# Shaping a nanobody against Arabidopsis OGG1

OGG1 of Arabidopsis thaliana is an N-glycosylase/DNA lyase, an enzyme that removes oxidized guanine from DNA. The site considered here was a patch of helices and connecting loops.

Target sequence: MKRPRPTSQPSISSTVKPPLSPPVTPILKQKLHRTGTPKWFPLKLTHTELTLPLTFPTGQTFRWKKTGAIQYSGTIGPHLVSLRQRPGDDAVSYCVHCSTSPKSAELALLDFLNAEISLAELWSDFSKKDPRFGELARHLRGARVLRQDPLECLIQFLCSSNNNIARITKMVDFVSSLGLHLGDIDGFEFHQFPSLDRLSRVSEEEFRKAGFGYRAKYITGTVNALQAKPGGGNEWLLSLRKVELQEAVAALCTLPGVGPKVAACIALFSLDQHSAIPVDTHVWQIATNYLLPDLAGAKLTPKLHGRVAEAFVSKYGEYAGWAQTLLFIAELPAQKTLLQSFSQPINKLDESAEVNETSCDTLKP

Starting nanobody (VHH): QVQLVESGGGLVQPGGSLRLSCAASGFTFSSYDMTWVRQAPGKGPEWIATIGTAGDTMRDDSTKGRFTISRDNAKNTLYLQMTSLKPEDTALYYCAKEGYYDSADYEPFDYRGPGTQVTVSS

The predicted pose of the binder on its target:
Amino acid sequence: MKRPRPTSQPSISSTVKPPLSPPVTPILKQKLHRTGTPKWFPLKLTHTELTLPLTFPTGQTFRWKKTGAIQYSGTIGPHLVSLRQRPGDDAVSYCVHCSTSPKSAELALLDFLNAEISLAELWSDFSKKDPRFGELARHLRGARVLRQDPLECLIQFLCSSNNNIARITKMVDFVSSLGLHLGDIDGFEFHQFPSLDRLSRVSEEEFRKAGFGYRAKYITGTVNALQAKPGGGNEWLLSLRKVELQEAVAALCTLPGVGPKVAACIALFSLDQHSAIPVDTHVWQIATNYLLPDLAGAKLTPKLHGRVAEAFVSKYGEYAGWAQTLLFIAELPAQKTLLQSFSQPINKLDESAEVNETSCDTLKP
Amino acid sequence: QVQLVESGGGLVQPGGSLRLSCAASGFTFSSYDMTWVRQAPGKGPEWIATIGTAGDTMRDDSTKGRFTISRDNAKNTLYLQMTSLKPEDTALYYCAKEGYYDSADYEPFDYRGPGTQVTVSS
């Protein structure tokens, strides 16, 4: 597959003797700094505010890799960082492998982690509203909702429709390879996510040959639609952080391949829409078990998607998407086995079977 | 009506080979990506490989080099050639049709067949 290679010295655009069009200058002035022997620093987040296995391999991102027994690595813009959480340590540690500066990498990391939002305060509030949530939260501390770049989140979730996590991960790795290579850790390649302009140079046929199937049309169509946005597609996506959830979802659903579930994922994980509820069959089972028992046994329909979202918001308030995320994580096989040691069992076993719920293909329809 | 029927499973010794087939009907086979999935007892479904309409493939790393997905659009048939079989390959193997979603038409998950059992033991 083609992978863009940064040049050590960009080609200077030549001046056309008759000036037919202005030259394009793709040269970035800011230089990346790579660290050969990275140092570890404490992050100002305790284990009750951030637990790496409850945050990263849970289906909200496909660009972070487990790069050690207690270590996860990924990119945030131009920054390549690792996080680790040693047994007995209260705080998470981080190191920077590549960045524009160590200070900007730390700030980007804290922003990405939504670090200004206190999980302890949210979970205290949720527990008052639902004692069952309180019991789960005692055992599943530090399940954070990430604040991802909107373009990056959008493309990842376009890959997720009717798909499984292993295939989604390979597709997202291909898209990532279109961006600037930042380094290798534990045998994984890490890239800055490609720009909208770079994505526009990949044809539908190229995506199909890379194994994207019908999603190739959605990606190229969405890239084209974003490039046509006045003021630019990245700015258009960022502006959705400033509007009400209903408006953000409606705007996202104008994009090829974006339905209500994908729009809610993008809204929750990248647009500060903390009440967004990505409803799929797994979340439906959670909802009928916890919030809407009168609908148990009914089939999920488009009308009932809205009722599920309303039920979560009515129960948990403004941050209902964070509550739903914990309830979803509690149904994953690894956490479900651990939680069965409690006196209050987790409901709904067959539709939420660990096999389907740990696979991104059931999370994405 | 979409139908997918797998065949070719059976009992085989470690190191052996099998070729699975999936006969498709009820849709334009050549217009859809097709997928093989397996499920061992007590485990979740495991994606093996997907083949696109142009013959392009994507495969899981765990069976890379041992399993090959292919299709014959003239016969509406999907294949999985398995070699160097190991006891851990014992599972129910089934094929699935990839769906097409638009934002207004919410198809449930792609159709899959009932599967064919592969058992690898001496």

All structures and binding outcomes below were computed, not measured. Numbering runs sequentially along each chain and follows no antibody scheme.

At the start, binder Asp33, Asp61 and Glu98 formed salt bridges with a basic patch made of target Arg167, Lys170 and Arg215, where binder Trp47, Thr50 and Met58 also packed. The binder's CDR3 loop reached target Tyr214, Tyr218, Thr281 and His305. Each step mutated the working design, meaning the best binder so far.

## CDR3 and the CDR2 flank

Step 1. With S103F+A104S, the binder was predicted to grip the target about as well as before. In CDR3, Ser103 had only brushed target Val258 to Pro260, whereas Phe103 lay against target Pro260 and Pro302. The binder shifted, gaining framework contacts but separating its Phe109 from target Thr281. Gains and losses may have cancelled, and the starting design was kept.

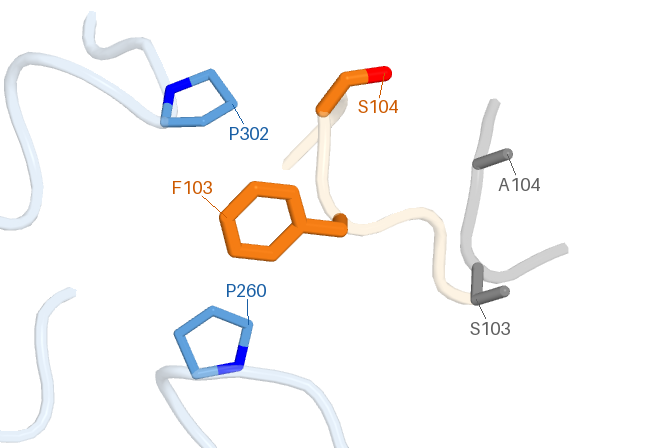
S103F+A104S near target Pro260 and Pro302, with the old binder laid onto the new pose, old side chains gray, new ones orange and target residues blue. Dashes in these pictures mark polar contacts in a single prediction; the discussion ignores those that don't recur across predictions.

Step 2. Predicted binding after M58Y+F109S was weaker. Met58 in CDR2 had nestled among target Arg167, Lys170, Met171 and Gly211, and binder Phe109 had rested on target Thr281. The variant could not be placed reliably and was dropped. A rigid ring may have fitted less well than flexible methionine, or serine may have offered too little surface.

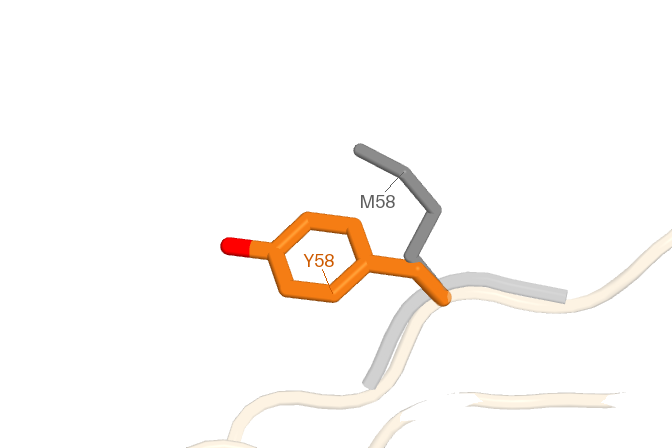
M58Y, with the old binder overlaid on the new pose and no target residue near enough to draw.

Step 3. Following G52S+A104S, modelled binding was reduced, and the pair was discarded. Neither Gly52 in CDR2 nor Ala104 in CDR3 had touched the target consistently, and the new pose was uncertain, so contacts did not explain the loss.

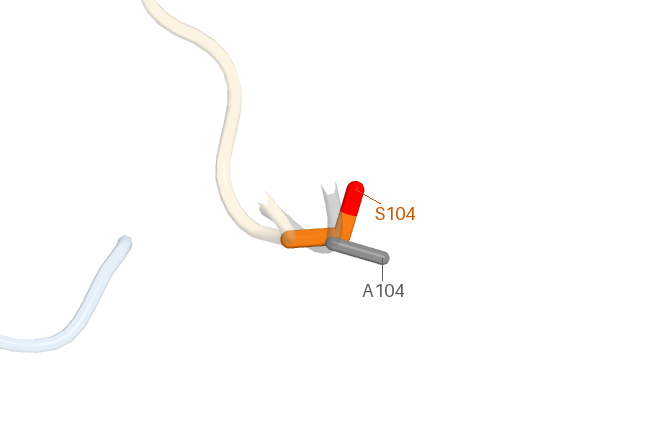
A104S, with no target residue close enough to be shown.

## CDR3 beside target Tyr214 and Pro260

Step 4. With Y101F+A104S in place, computed binding was stronger than for the working design. Binder Phe101 kept the backbone hydrogen bond to target Tyr218 and now packed among target Ser161, Tyr214, Tyr218 and Gly257, while binder Ser104 grazed target Gly259 and Pro260. In the shifted pose, binder Gly99 hydrogen-bonded to target Tyr214. Losing the hydroxyl may have let the ring settle, though the mutations' effects were not separated. Both were carried forward.

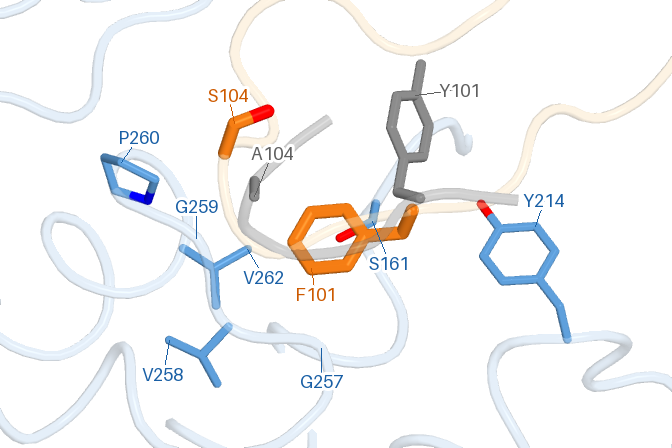
Y101F+A104S among target Ser161, Tyr214 and Gly257 to Pro260.

Step 5. T50Q+S103Q appeared, in the model, to impair binding severely. Thr50 in CDR2 had sat against target Arg167, and binder Ser103 had skimmed target Val258 to Pro260. No dependable pose emerged, so crowding by the longer glutamines was only a possibility. Neither was kept.

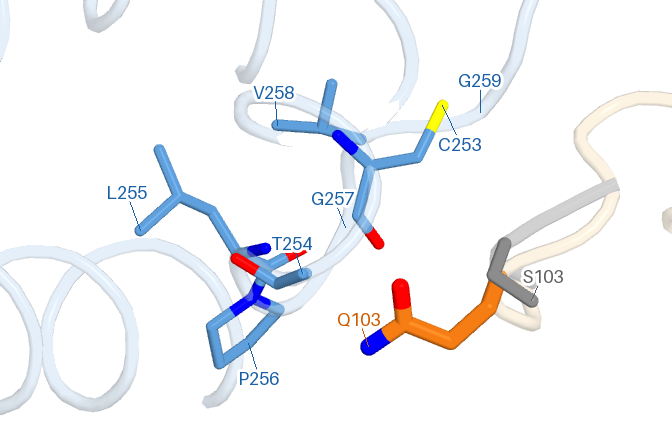
S103Q beside target Cys253 to Gly259.

Step 6. Next to the working design, the F101S variant was predicted to bind worse. Serine removed the ring that had lain against target Tyr214 and Tyr218, and the binder found no convincing placement. That pose probably depended on the ring, and binder Phe101 stayed.

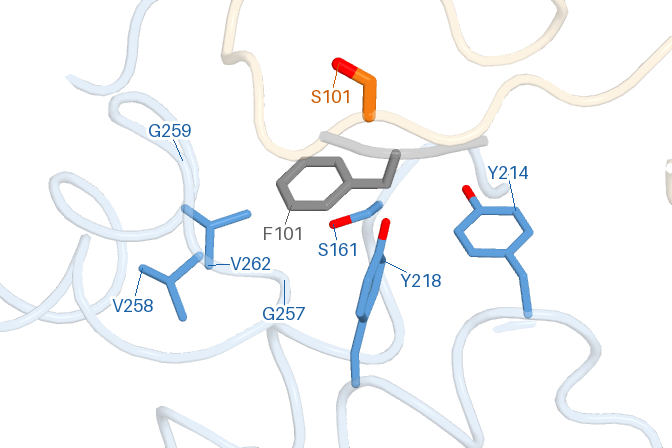
F101S near target Ser161, Tyr214, Tyr218 and Gly257.

Step 7. With F101Y+S103T, the binder was expected to grip the target far worse. The pair restored a hydroxyl to the well-packed binder Phe101 and put a branched side chain where binder Ser103 had skirted target Pro260. Without a trustworthy pose, the loss could not be assigned to either mutation, and both were rejected.

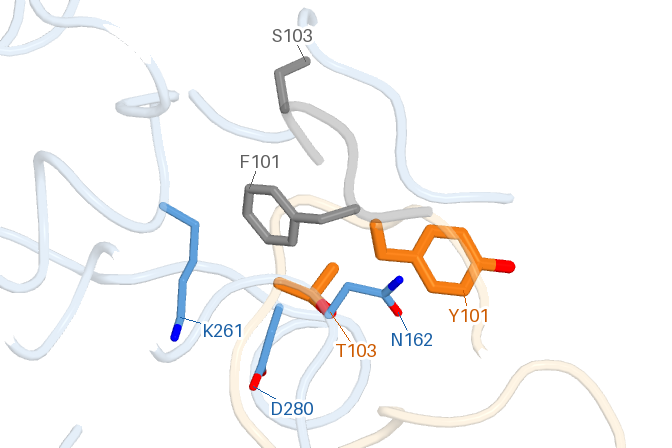
F101Y+S103T near target Asn162, Lys261 and Asp280, with the old binder overlaid on the new pose.

Step 8. Computed binding after D33E+F101S+S103Y was slightly stronger. In CDR1, Asp33 had paired with target Arg167, and the longer Glu33 also reached target Arg215 and Tyr214. The pose shifted, binder Glu98 lost its salt bridges to those arginines, and binder Ser101 and Tyr103 made only faint contact. Since F101S alone had hurt, one or both companions presumably compensated. All three entered the working design.

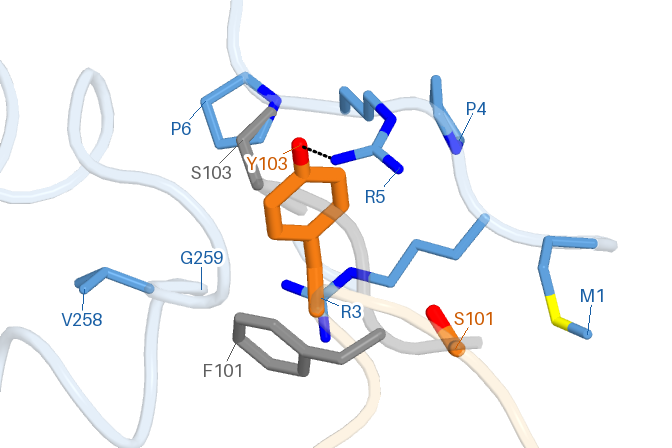
F101S+S103Y with target Met1, Arg3 to Pro6, Val258 and Gly259.

Step 9. Following Y103S, predicted binding was probably reduced. Binder Tyr103 had only grazed target Pro260, and serine did much the same in a shifted pose. Such light contacts offered little explanation, and tyrosine was retained.

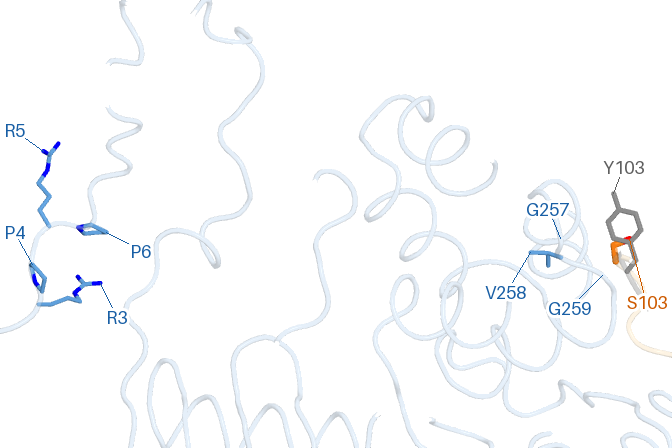
Y103S with target Arg3 to Pro6 and Gly257 to Gly259.

Step 10. With K97R+Y103S in place, modelled binding was weaker than for the working design. Neither lysine nor arginine at the base of CDR3 engaged the target, and binder Ser103 merely brushed target Tyr218 and Gly259. Together with step 9, this hinted that a ring was useful at binder position 103. The pair was set aside.

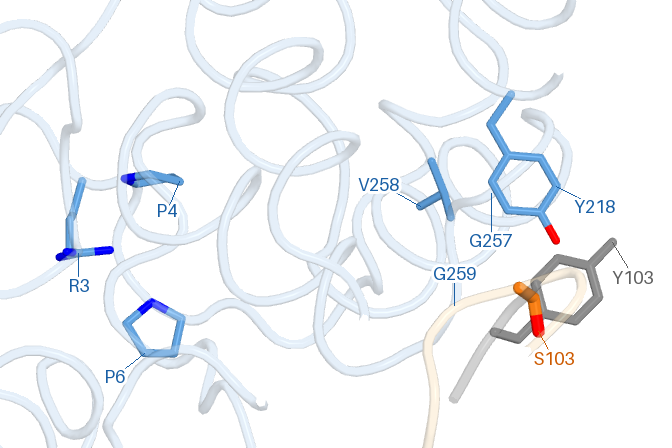
Y103S near target Arg3, Tyr218 and Gly257 to Gly259.

## Around target Asn162 and Arg167

Step 11. R59Y+T63V+K97R+S104G appeared to improve predicted binding. Binder residue 59 still only grazed target Lys170, and binder residues 63 and 97 made no lasting contact. Binder Ser104 had formed a backbone hydrogen bond to target Asn162, whereas Gly104 lightly touched target Ser160 to Asn162 and Lys261. Binder Pro108 gained target Asn164 as binder Tyr106 left target His305. Glycine may have let the loop rearrange, but the contacts singled out no cause. All four were adopted.

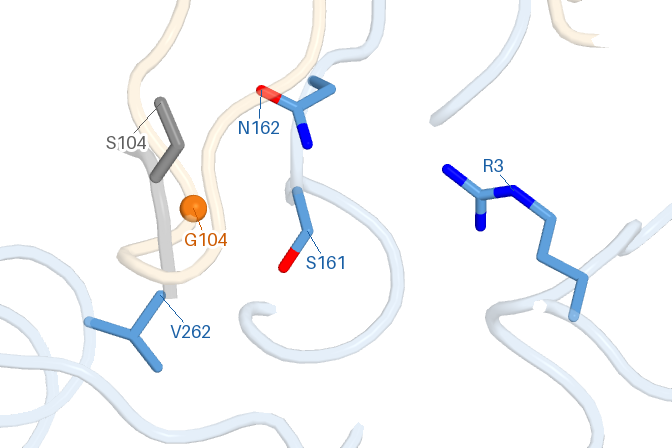
S104G with target Arg3, Ser161, Asn162 and Val262.

Step 12. Next to the working design, the T50D+G104N variant bound worse in the model and was dropped. Binder Asp50 added a salt bridge to target Arg167, and binder Asn104 only brushed target Asn162. However, binder Trp47 came off target Ala166, and binder Met58 off target Arg167. The new charge pair may not have repaid the lost packing, or the loop may have missed glycine's flexibility.

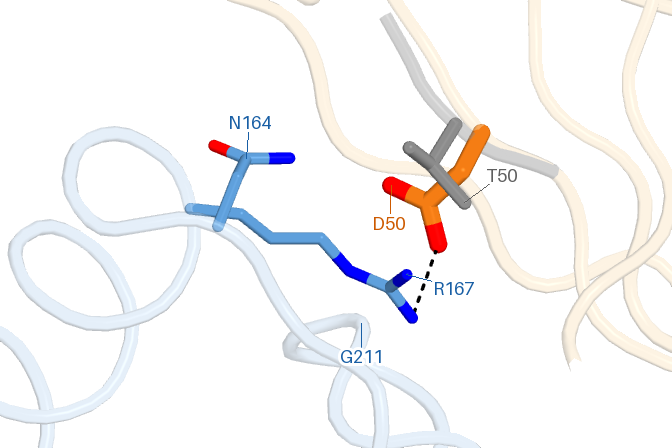
T50D beside target Asn164, Arg167 and Gly211.

## CDR3 between target Asn162 and Pro302

Step 13. With Y103I+Y106Q, the binder was predicted to grip the target worse. Binder Tyr103 had by now settled on target Pro302, and binder Tyr106 on target Phe157 and Lys261. The isoleucine instead made a backbone hydrogen bond with target Gly259, and the glutamine bonded to target Ser160 and Lys261. Polar groups must shed water to form such bonds, which perhaps made them a poor trade for aromatic packing. Both tyrosines stayed.

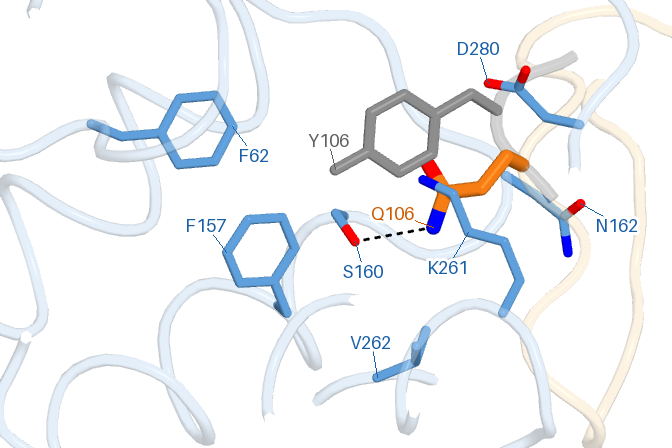
Y106Q among target Phe62, Phe157, Ser160, Lys261 and Asp280.

Step 14. Modelled binding after R97K+Y103F was stronger, and both mutations were kept. Binder Phe103 extended the tyrosine's contact with target Pro302 to target Asp280, Leu300 and Thr301. In the shifted pose, the backbones of binder Asp105 and Glu107 hydrogen-bonded to that of target Asn163. Binder residue 97 remained out of contact, so the less polar ring seemed the likelier cause, although it was not tested alone.

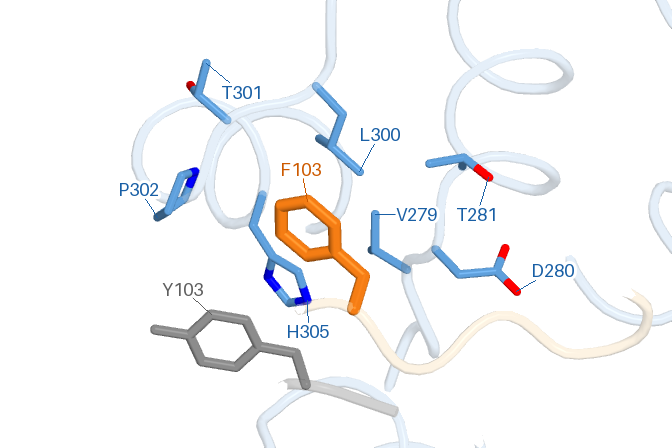
Y103F with target Val279 to Thr281, Leu300 to Pro302 and His305.

Step 15. Following K97R+E98Q+Y100H+G104D, computed binding was greatly enhanced. Binder Glu98 had bonded to target Asn164, whereas Gln98, whose amide can also donate hydrogen bonds, engaged target Asn163 and the backbone of target Asn162. The ring at binder position 100 moved from target Asn162 to Tyr214. Binder Asp104 kept glycine's backbone bond to target Lys261 and added packing against target Ser161 and Val262, while binder Arg97 stayed clear. The gain belonged to the set, which was carried forward whole.

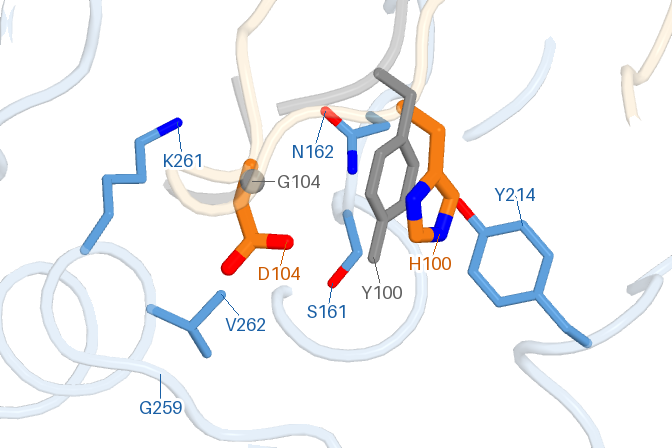
G104D+Y100H near target Ser161, Asn162, Tyr214, Lys261 and Val262.

Step 16. With T50K+D105Y+D110L in place, predicted binding was far weaker than for the working design. Binder Asp105 had hydrogen-bonded to target Asn162 and Thr281, despite lying near the like-charged target Asp280. In a different pose, binder Tyr105 lay among target Phe62, Phe157, Ile165 and Ile168, and binder Leu110 grazed target Thr281. Binder Lys50 lost threonine's contact with target Arg167, possibly through charge repulsion. Ample new packing did not rescue the variant, and it was discarded.

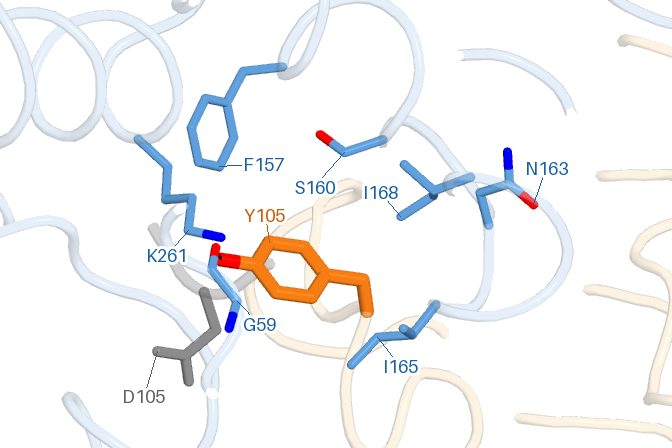
D105Y among target Gly59, Phe157, Ile165 and Ile168, with the old binder overlaid on the new pose.

Step 17. E33Y+G99Q+H100I+F103L appeared to impair modelled binding severely. The set removed the binder's charge facing target Arg167 and Arg215, enlarged a glycine beside target Asn162, and replaced the rings lying on target Tyr214 and Pro302. Any of these could have mattered, and no reliable pose was available to distinguish them. None was kept.

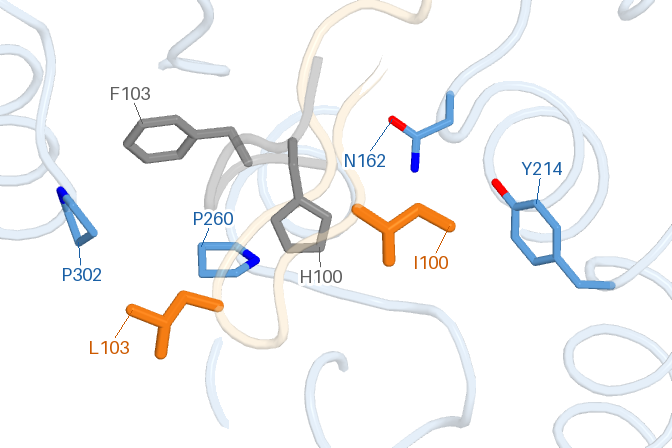
F103L+H100I near target Asn162, Tyr214, Pro260 and Pro302, with the old binder overlaid on the new pose.

Step 18. Next to the working design, the D104S variant was expected to bind slightly worse. Serine preserved the backbone bond to target Lys261 and the contact with target Ser161 but lost target Val262, and binder Gln98 let go of target Asn163. The aspartate side chain thus seemed a modest contributor, and it was retained.

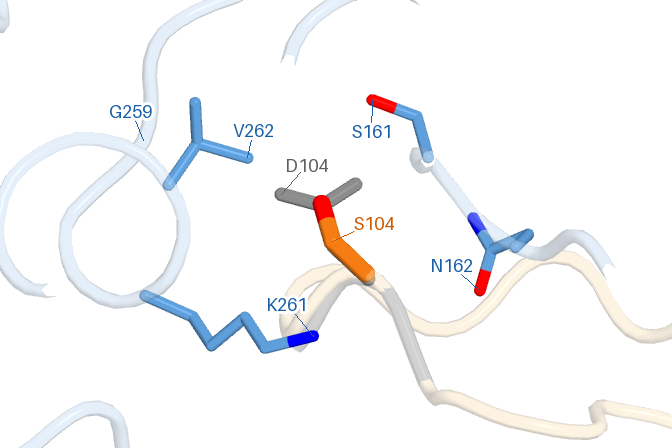
D104S beside target Ser161, Asn162, Lys261 and Val262.

Step 19. With H100Q+D102E+F103W+D104G+Y106F, the binder was predicted to grip the target slightly better. The broader binder Trp103 kept phenylalanine's contacts and added target His305. Binder Phe106, lacking the hydroxyl, added target Phe62 and Ile168 to target Ile165 and Phe328, a suitably nonpolar setting. Binder Gly104 gave up side-chain packing but bonded backbone to backbone with target Asn162. Binder Gln100 lost histidine's contact with target Tyr214, and binder Glu102 only grazed target Pro302. These trades may explain the small margin, and all five were adopted.

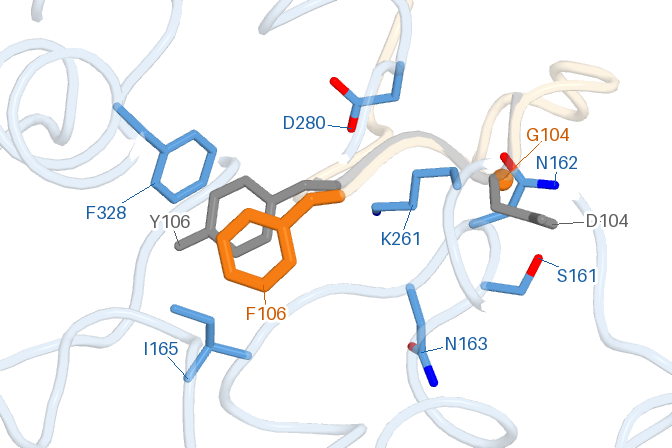
Y106F+D104G among target Asn162, Ile165, Lys261, Asp280 and Phe328.

## The whole interface

Step 19 gave the best design overall, with a confidently modelled interface and far better predicted binding than the start. It carried D33E+R59Y+T63V+K97R+E98Q+Y100Q+Y101S+D102E+S103W+A104G+Y106F.

Final sequence: QVQLVESGGGLVQPGGSLRLSCAASGFTFSSYEMTWVRQAPGKGPEWIATIGTAGDTMYDDSVKGRFTISRDNAKNTLYLQMTSLKPEDTALYYCARQGQSEWGDFEPFDYRGPGTQVTVSS

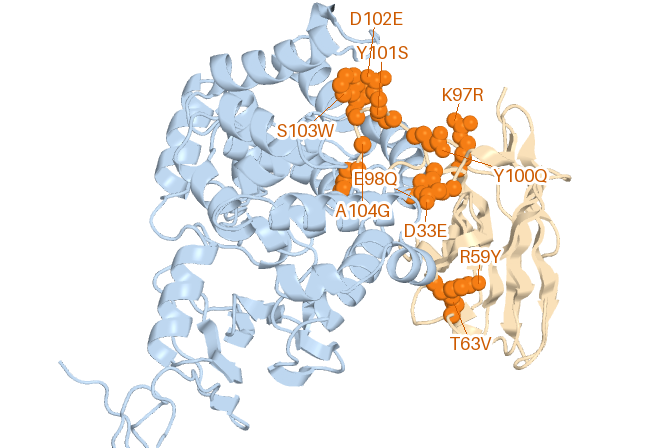
The final complex, with the target pale blue, the binder pale orange and side chains that differ from the start as orange spheres.

At the target's basic patch, the predictions favored acidic partners backed by packing. Binder Glu33 faced target Arg167 and Arg215, binder Asp61 faced target Lys170, and binder Trp47, Thr50 and Met58 lay alongside.

In CDR3, they favored a large aromatic at position 103 against target Leu300 to Pro302, and phenylalanine at 106 among target Phe62, Ile165, Ile168 and Phe328. Binder Gln98 and the backbone of binder residues 104 to 107 supplied hydrogen bonds around target Asn162, Asn163, Lys261 and Asp280 to His282. Glycine or aspartate served at binder position 104, with aspartate at 105.

The predictions disfavored variants that put longer or charged residues at binder position 50, gave up the acids at 33 or 105, or removed the rings at 103 or 106. Most of those mutations came in groups, so each warning remained an inference. A new salt bridge or hydrogen bond was not enough when established packing was lost with it.